Q: What is the starting design, and how does it sit on its target, the co-chaperone DjlA N-terminal domain-containing protein from Verrucomicrobiota?

Target: MSFLSFLFPAQPETASDWNQDQREALVDLLYLSIYVDNHISLLEEKKVEEELKRADWDGPTSSILYVQDAVTRGRNAKSDPAYKAEYLNSIANRLDEKKTAALKALDKVLSSDGTDSKEASFLKEVAAAFKL

Starting binder: SSREELEEAIKELERLAEKWNSQYAKEVAEYAKEVKKKIDEEATKELLNIARVLLEEMKKAKTREEFMRAVLRLDIHAGLFD

Here is the predicted structure of the unmutated complex.
């Protein structure tokens, strides 16, 4: 709950030092994990949507439309290893100096549902792509 | 049967897509049909339960945004069965 509020603040103030490209990349990473190694529930997904509704989304695309595109990319990555590798590299580049924070955020999301061997493997894959 | 009930749920989504003039909702209904063809009885029951919850949200929706959020969630969850 408070973790997702960190990602999507109610007001876009200077207290958050994530830019919009970094916020978008984190959303991309989350929805990628849903399709690759995650067991996210309907309740948890609804909480993400509620935080998006509260957030002052600053991108050129509405948050609903952005998530639609992120879901499509996540599903493509599920079935196409070359696409997944390229997508992870794109996510890493857009996160820039926030790669460590994003990896910690992903770890917290995956750990909240009980980490299994697929989730641990995906975390290692992401860390490798991020060069961490 | 659960397959017949899921088929009826998808038809309800098609009716709501027409009501809201939503091409996206039409696309999600077509995707759900594709997924339905691929999944077994246990997965069919699970997807049906999810679809019923989200269709109730769609029917309660007062704005196009509320409707579209529920459609997006169905799209997301149907993809987990694909």
């Amino acid at each position: 709950m408070s973790f997702l509020s960190f990602l999507f603040p109610a007001q876009p103030e200077t207290a958050s030092d994530w830019n919009q490209d970094q916020r978008e990349a984190l959303v991309d990473l989350l929805y990628l994990s849903i399709y690759v190694d995650n067991h996210i529930s309907l309740l948890e997904e609804k909480k993400v949507e509620e935080e998006l509704k509260r957030a002052d989304w600053d991108g050129p695309t509405s948050s609903i439309l952005y998530v639609q595109d992120a879901v499509t990319r996540g599903r493509n990555a599920k079935s196409d290893p070359a696409y997944k590798a390229e997508y992870l590299n794109s996510i890493a580049n857009r996160l820039d100096e926030k790669k460590t924070a994003a990896l910690k955020a992903l770890d917290k999301v995956l750990s909240s549902d009980g980490t299994d061997s697929k989730e641990a493997s995906f975390l290692k894959e992401v860390a490798a792509a991020f060069k961490l | 049967s659960s397959r017949e009930e899921l088929e009826e749920a998808i038809k309800e989504l098609e009716r709501l897509a027409e009501k809201w003039n939503s091409q996206y909702a039409k696309e999600v209904a077509e995707y759900a049909k594709e997924v339905k063809k691929k999944i077994d009885e246990e997965a069919t029951k699970e997807l049906l339960n999810i679809a019923r919850v989200l269709l109730e949200e769609m029917k309660k929706a007062k704005t196009r945004e509320e409707f579209m959020r529920a459609v997006l969630r169905l799209d997301i969850h149907a993809g987990l069965f694909d």

A: This 82-residue minibinder docks mainly through its fourth helix. There, binder E65, R69 and L72 meet target I64, while R69 and R73 reach the charged patch around target E45, K46 and E49. Further along, binder D75 pairs with target R75, and I76 and L80 lie against the target's Y31, I34 and Y35 region. Binder H77 joins V53 and L54, from helix 3, around target L42. From helix 2, binder Y24 touches target Q68 and binder Y31 touches target R75.

All structures and binding outcomes here are computed rather than measured.

Q: Which way does the binder change Y31R shift affinity?

A: Downward; predicted affinity drops. The tyrosine rests against target R75, and an arginine in its place brings positive charges together. Repulsion probably replaces a useful contact, and the starting design remains the baseline.

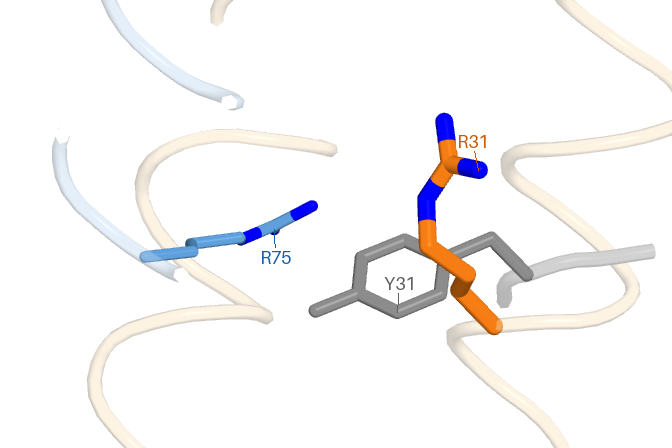
Binder Y31R beside target R75, with the old side chain gray, the new one orange and target residues blue. Each close-up shows one of several predicted models, with close polar atoms joined by dashes; the discussion ignores those that don't recur across predictions.

Q: Evaluate E65S: better binder, worse or equivalent?

A: Worse, by prediction, so it is set aside. Glutamate lies against target I64, whereas the shorter serine touches target P60. Binder E57 and R73 also lose hold of target K46, and binder R69 leaves target K53, suggesting that the longer side chain helps seat the helix.

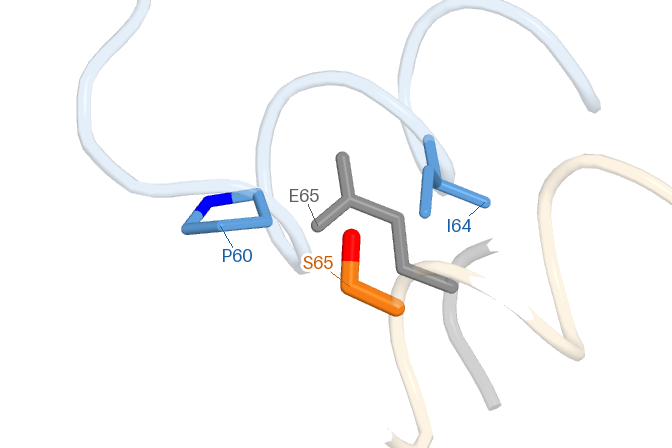
Binder E65S with target P60 and I64.

Q: Is the mutant with Y31F and H77R likely to hurt the interaction?

A: Yes, it likely does, and neither change is kept. Phenylalanine still rests on target R75. Arginine trades histidine's contact with target L42 for a salt bridge to target E45, while binder L80 slips off target I34. The bridge may not repay the lost packing, but either change could be responsible.

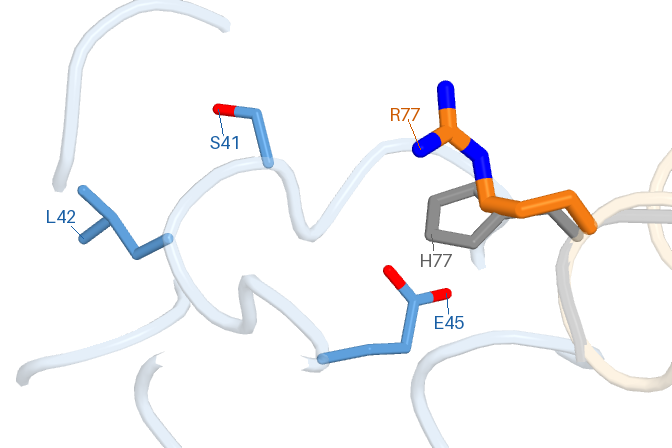
Binder H77R with target S41, L42 and E45.

Q: Does R73Y weaken binding?

A: Yes, in the model, so arginine stays. It stretches along target E45, K46 and E49, and its flexibility and charge plausibly suit those glutamates despite the nearby lysine. The tyrosine mutant has no reliable placement, so its contacts cannot be described.

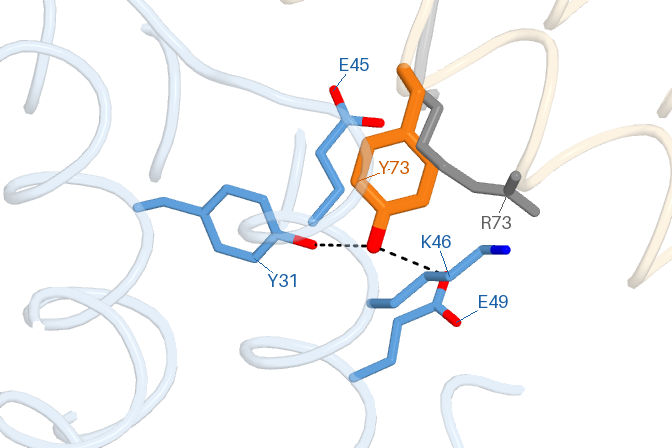
Binder R73Y with target Y31, E45, K46 and E49.

Q: Predict how I76M with D82E shifts affinity.

A: Downward; affinity likely falls, and the baseline stands. Methionine keeps isoleucine's contacts with target Y31, E45 and V71 and the backbone hydrogen bond to target Y35, adding packing against I34 and Y35. Binder H77 also gains a hydrogen bond to target E45. However, E82 lacks the backbone hydrogen bond that D82 makes to target K78, and binder R69 loses its salt bridge to target E49. Those losses may outweigh the gains, though neither change can be singled out.

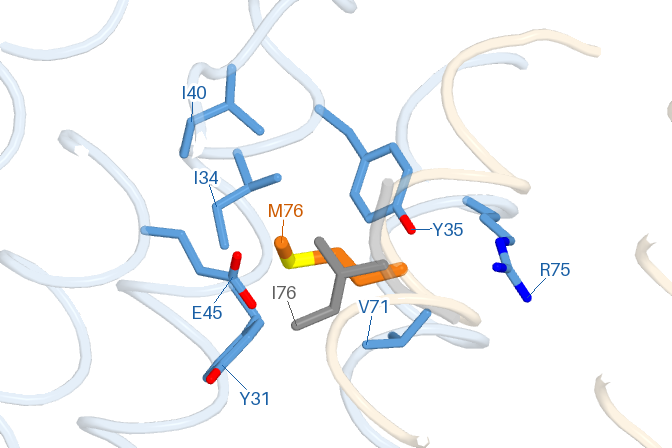
Binder I76M with target Y31, I34, Y35, I40, E45, V71 and R75.

Q: Is D75N better, worse or equivalent?

A: Better, by prediction, and it becomes the baseline. Asparagine keeps the backbone hydrogen bond to target R75 and replaces aspartate's salt bridge with a neutral hydrogen bond. Stripping water from a charged group is costly, so an amide may engage this arginine more cheaply.

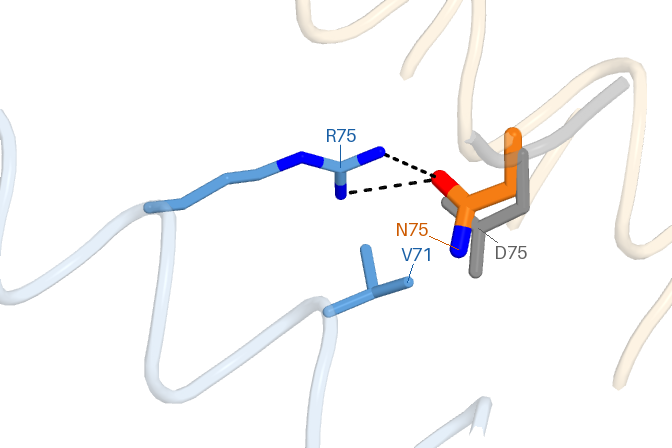
Binder D75N with target V71 and R75.

Q: Would Y31R together with L80Q hurt the interaction?

A: Yes, the predicted loss is large, and both are dropped. Binder R31 again faces the like charge of target R75. Glutamine gives up leucine's packing on target I34, Y35 and N38, instead touching target H39 and hydrogen bonding to the I40 backbone. Y31R alone costs less on the starting design, which hints that losing leucine adds harm, although the baselines differ.

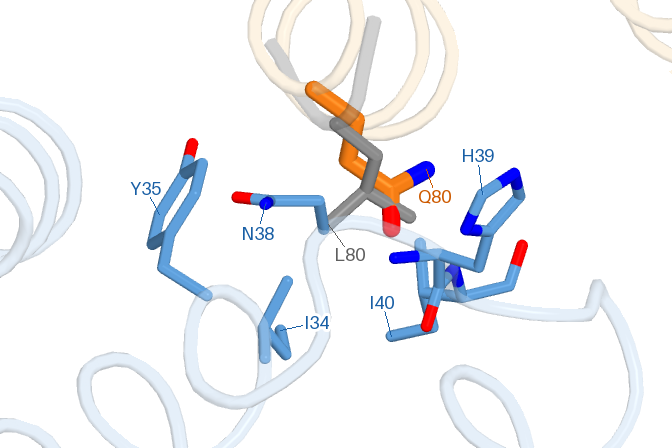
Binder L80Q with target I34, Y35, N38, H39 and I40.

Q: Does Y24F weaken binding?

A: Yes, predicted binding weakens, so tyrosine stays. Both rings rest on target Q68. Elsewhere, binder L72 gains contact with target I64 as E65 loses it, and binder H77 leaves target S41. The missing hydroxyl may subtly alter the fit, but no lost hydrogen bond explains it.

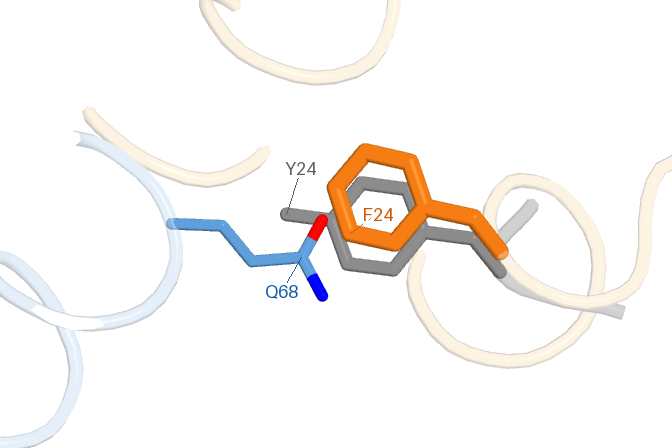
Binder Y24F beside target Q68.

Q: In which direction does L72N move affinity?

A: Upward; predicted affinity rises, and the change joins D75N in the baseline. Leucine lies against target V67 and Q68, while asparagine hydrogen bonds to Q68 and the target's I64 backbone. Binder H77 also gains contact with target E45, though L80 leaves target I34. This spot apparently offers polar partners that a leucine side chain cannot use.

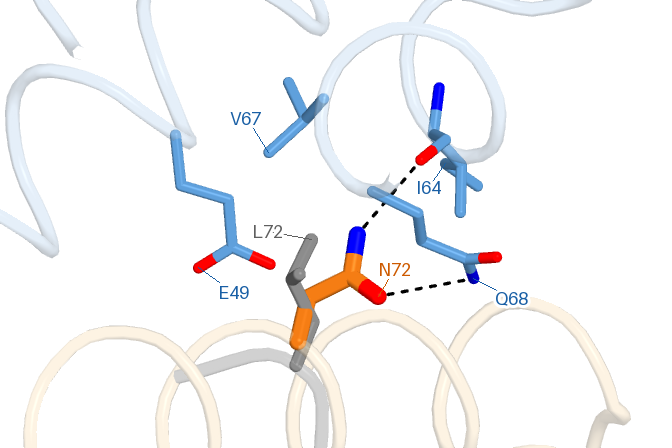
Binder L72N with target E49, I64, V67 and Q68.

Q: Evaluate Y24W with H77Y: better, worse or equivalent?

A: Far worse in the prediction, so neither is kept. Tryptophan still sits on target Q68. Histidine nestles among target I40, S41, L42 and E45, but tyrosine keeps only L42, touching it and hydrogen bonding to its backbone. Binder V53, L54 and R73 all lose their contacts with L42, despite gains elsewhere such as a salt bridge from R73 to target E49. The larger ring may pry this cluster apart, though Y24W could contribute.

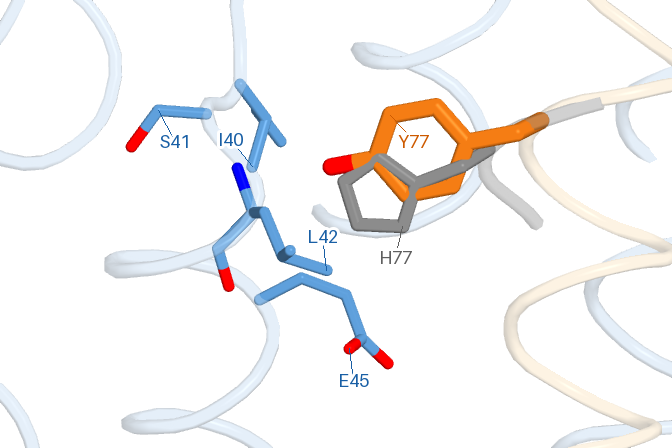
Binder H77Y with target I40, S41, L42 and E45.

Q: Is I76R likely to hurt the interaction?

A: Yes, severely in the model, and it is discarded. Isoleucine fits against target Y31, E45 and V71, with a backbone hydrogen bond to Y35. The arginine mutant cannot be placed with confidence. A long, charged side chain probably suits this largely hydrophobic site poorly, even with a glutamate nearby.

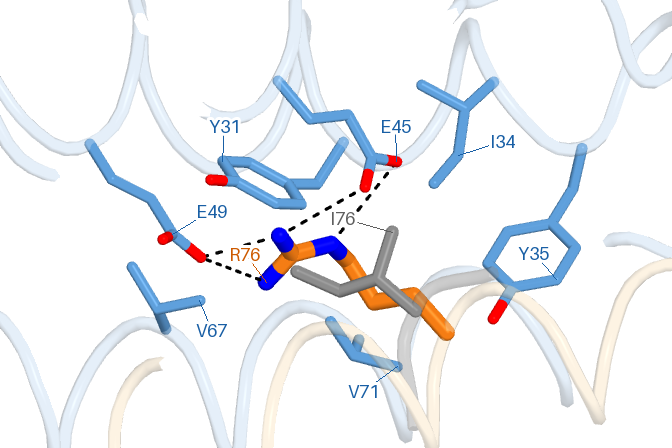
Binder I76R with target Y31, I34, Y35, E45, E49, V67 and V71.

Q: Does V53F weaken binding?

A: Yes, it is expected to, so valine stays. Both side chains touch target L42, and the ring finds no new partner. Crowding is possible, but the contacts do not show a cause.

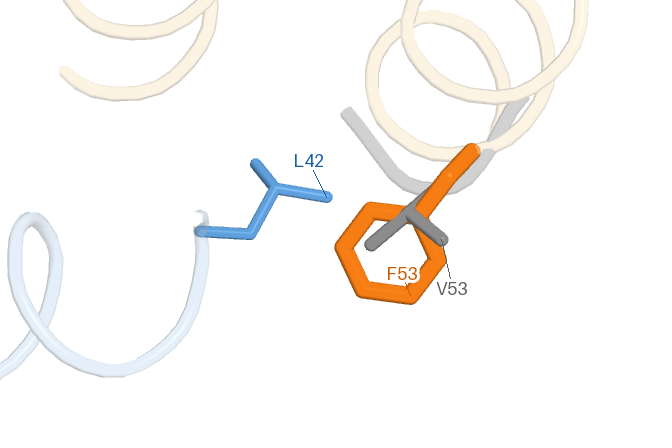
Binder V53F beside target L42.

Q: Predict which way A78I shifts affinity.

A: Upward; affinity likely rises, and the baseline takes on this change. Neither alanine nor isoleucine touches the target consistently, so contacts do not explain the gain. The larger side chain might steady helix 4 within the binder, but that is conjecture.

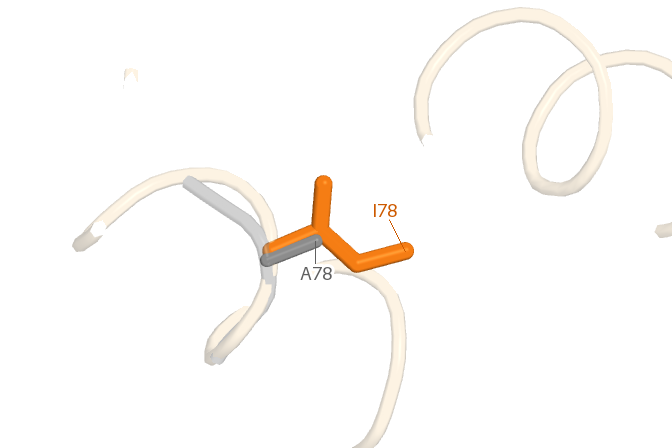
Binder A78I, with no target residue close enough to be drawn.

Q: Is the mutant with R69Q and R73Q better, worse or equivalent?

A: Much worse, by prediction, and both arginines stay. Binder R69 forms a salt bridge with target E49 and lies along K53 and I64. Binder R73 bridges to target E45, touches K46 and hydrogen bonds to the L42 backbone. The glutamines manage only a hydrogen bond from Q69 to target K53 and a contact from Q73 to target L42, and binder N72 loses its hydrogen bond to target Q68. Charge and reach probably both matter, though each arginine's share is unknown.

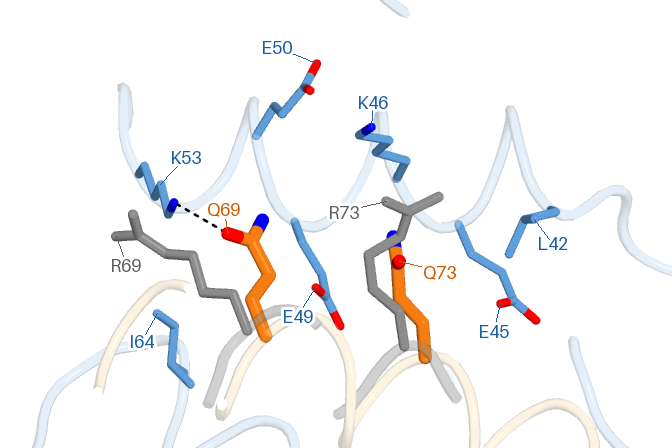
Binder R69Q and R73Q with target L42, E45, K46, E49, E50, K53 and I64.

Q: Would N75D hurt the interaction?

A: Yes, the predicted drop is large, so asparagine stays. Aspartate keeps the backbone hydrogen bond and restores the salt bridge to target R75, and binder L80 regains target I34. Even so, the amide comes out ahead on this baseline too, consistent with the charge costing more than its salt bridge returns.

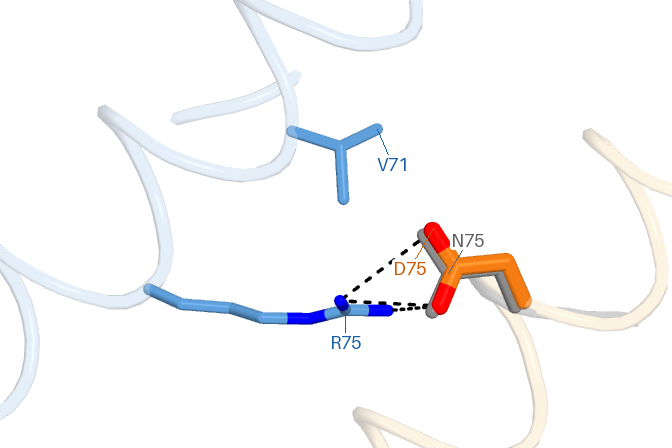
Binder N75D with target V71 and R75.

Q: Does S22I with I76V weaken binding?

A: No, predicted binding strengthens, and both enter the baseline. Position 22, in a binder loop, has no lasting target contact before or after. Valine keeps the backbone hydrogen bond to target Y35 but gives up isoleucine's packing on target Y31, E45 and V71. Binder M68 now reaches target I64, while R73 loses its hydrogen bond to the target's L42 backbone. A smaller side chain may let the helix settle differently, but the credit cannot be assigned to either change.

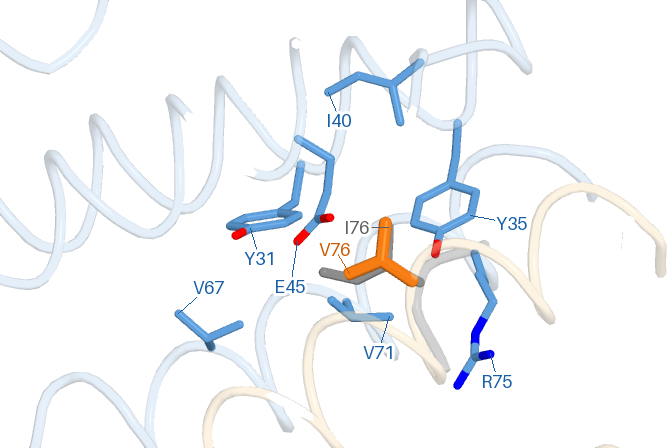
Binder I76V with target Y31, Y35, I40, E45, V67, V71 and R75.

Q: Which way does H77N move affinity?

A: Sharply downward in the model, so histidine stays. Its ring fits against target I40, L42 and E45 and hydrogen bonds to E45, whereas asparagine only grazes L42 and E45. Binder L80 leaves target H39, and binder R69 ends up near the like charge of target K53. New contacts from binder I50 to target L42 and V76 to target E45 evidently fail to compensate. Histidine seems to supply both the shape and the polarity for this niche.

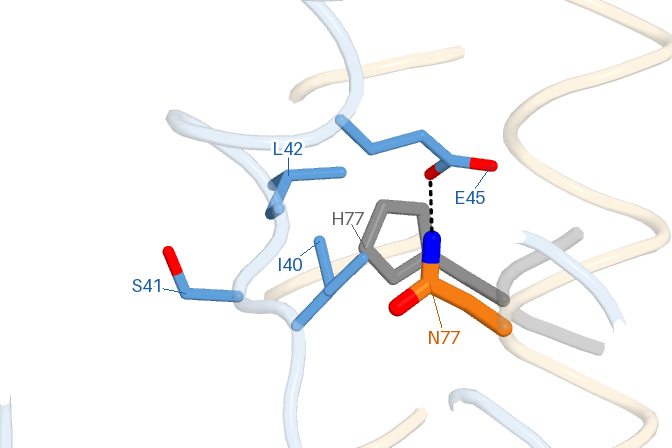
Binder H77N with target I40, S41, L42 and E45.

Q: Evaluate L80V: better, worse or equivalent?

A: Worse, by prediction, so leucine stays. It rests on target Y35, N38 and H39, while valine merely brushes target I34, Y35, N38, I40 and K78. Although binder V76 gains contact with I34, valine at 80 appears too short for this site.

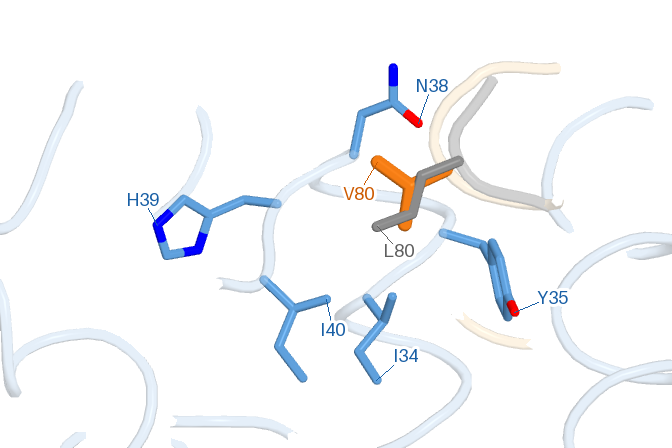
Binder L80V with target I34, Y35, N38, H39 and I40.

Q: Which design is best overall?

A: The one carrying S22I, L72N, D75N, I76V and A78I. It is predicted to bind far better than the start, and its interface is modelled with confidence.

Final binder: SSREELEEAIKELERLAEKWNIQYAKEVAEYAKEVKKKIDEEATKELLNIARVLLEEMKKAKTREEFMRAVNRLNVHIGLFD

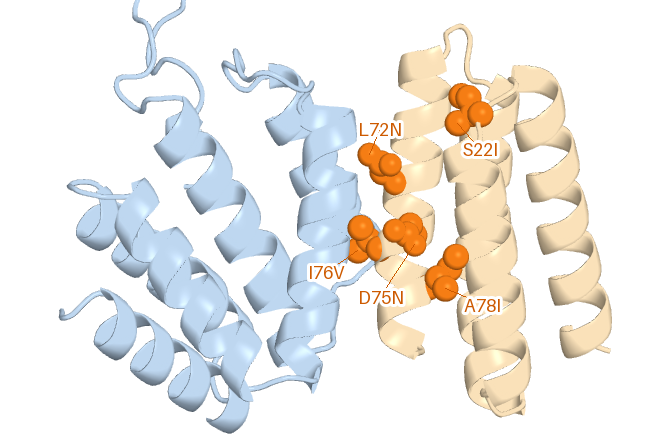
The whole final complex, with the target pale blue, the binder pale orange and side chains that differ from the start as orange spheres.

Q: What does this target want from a binder?

A: The predictions favor an interface carried by helix 4, with chemistry matched to each patch. Binder arginines at 69 and 73 pair with target E49 and E45. Neutral asparagines at 72 and 75 hydrogen bond to target Q68, the I64 backbone and R75. Position 76 suits a compact hydrophobic residue with its backbone bonded to target Y35. Histidine at 77 fits among target I40, L42 and E45, and leucine at 80 reaches target Y35, N38 and H39.

Around that helix's contacts, the models favor binder tyrosines at 24 and 31 against target Q68 and R75, and aliphatic residues at 53 and 54 around target L42. Binder E65 and M68 cover target I64, and isoleucine at 78 helps without a steady target contact.

They disfavor arginine at binder positions 31 and 76, aspartate at 75, phenylalanine at 24 or 53, tyrosine at 73, neutralizing 69 and 73 together, and shorter side chains at 65, 77 or 80. Salt bridges appear valuable at the target's glutamates, while at its R75 the predictions favor a neutral partner.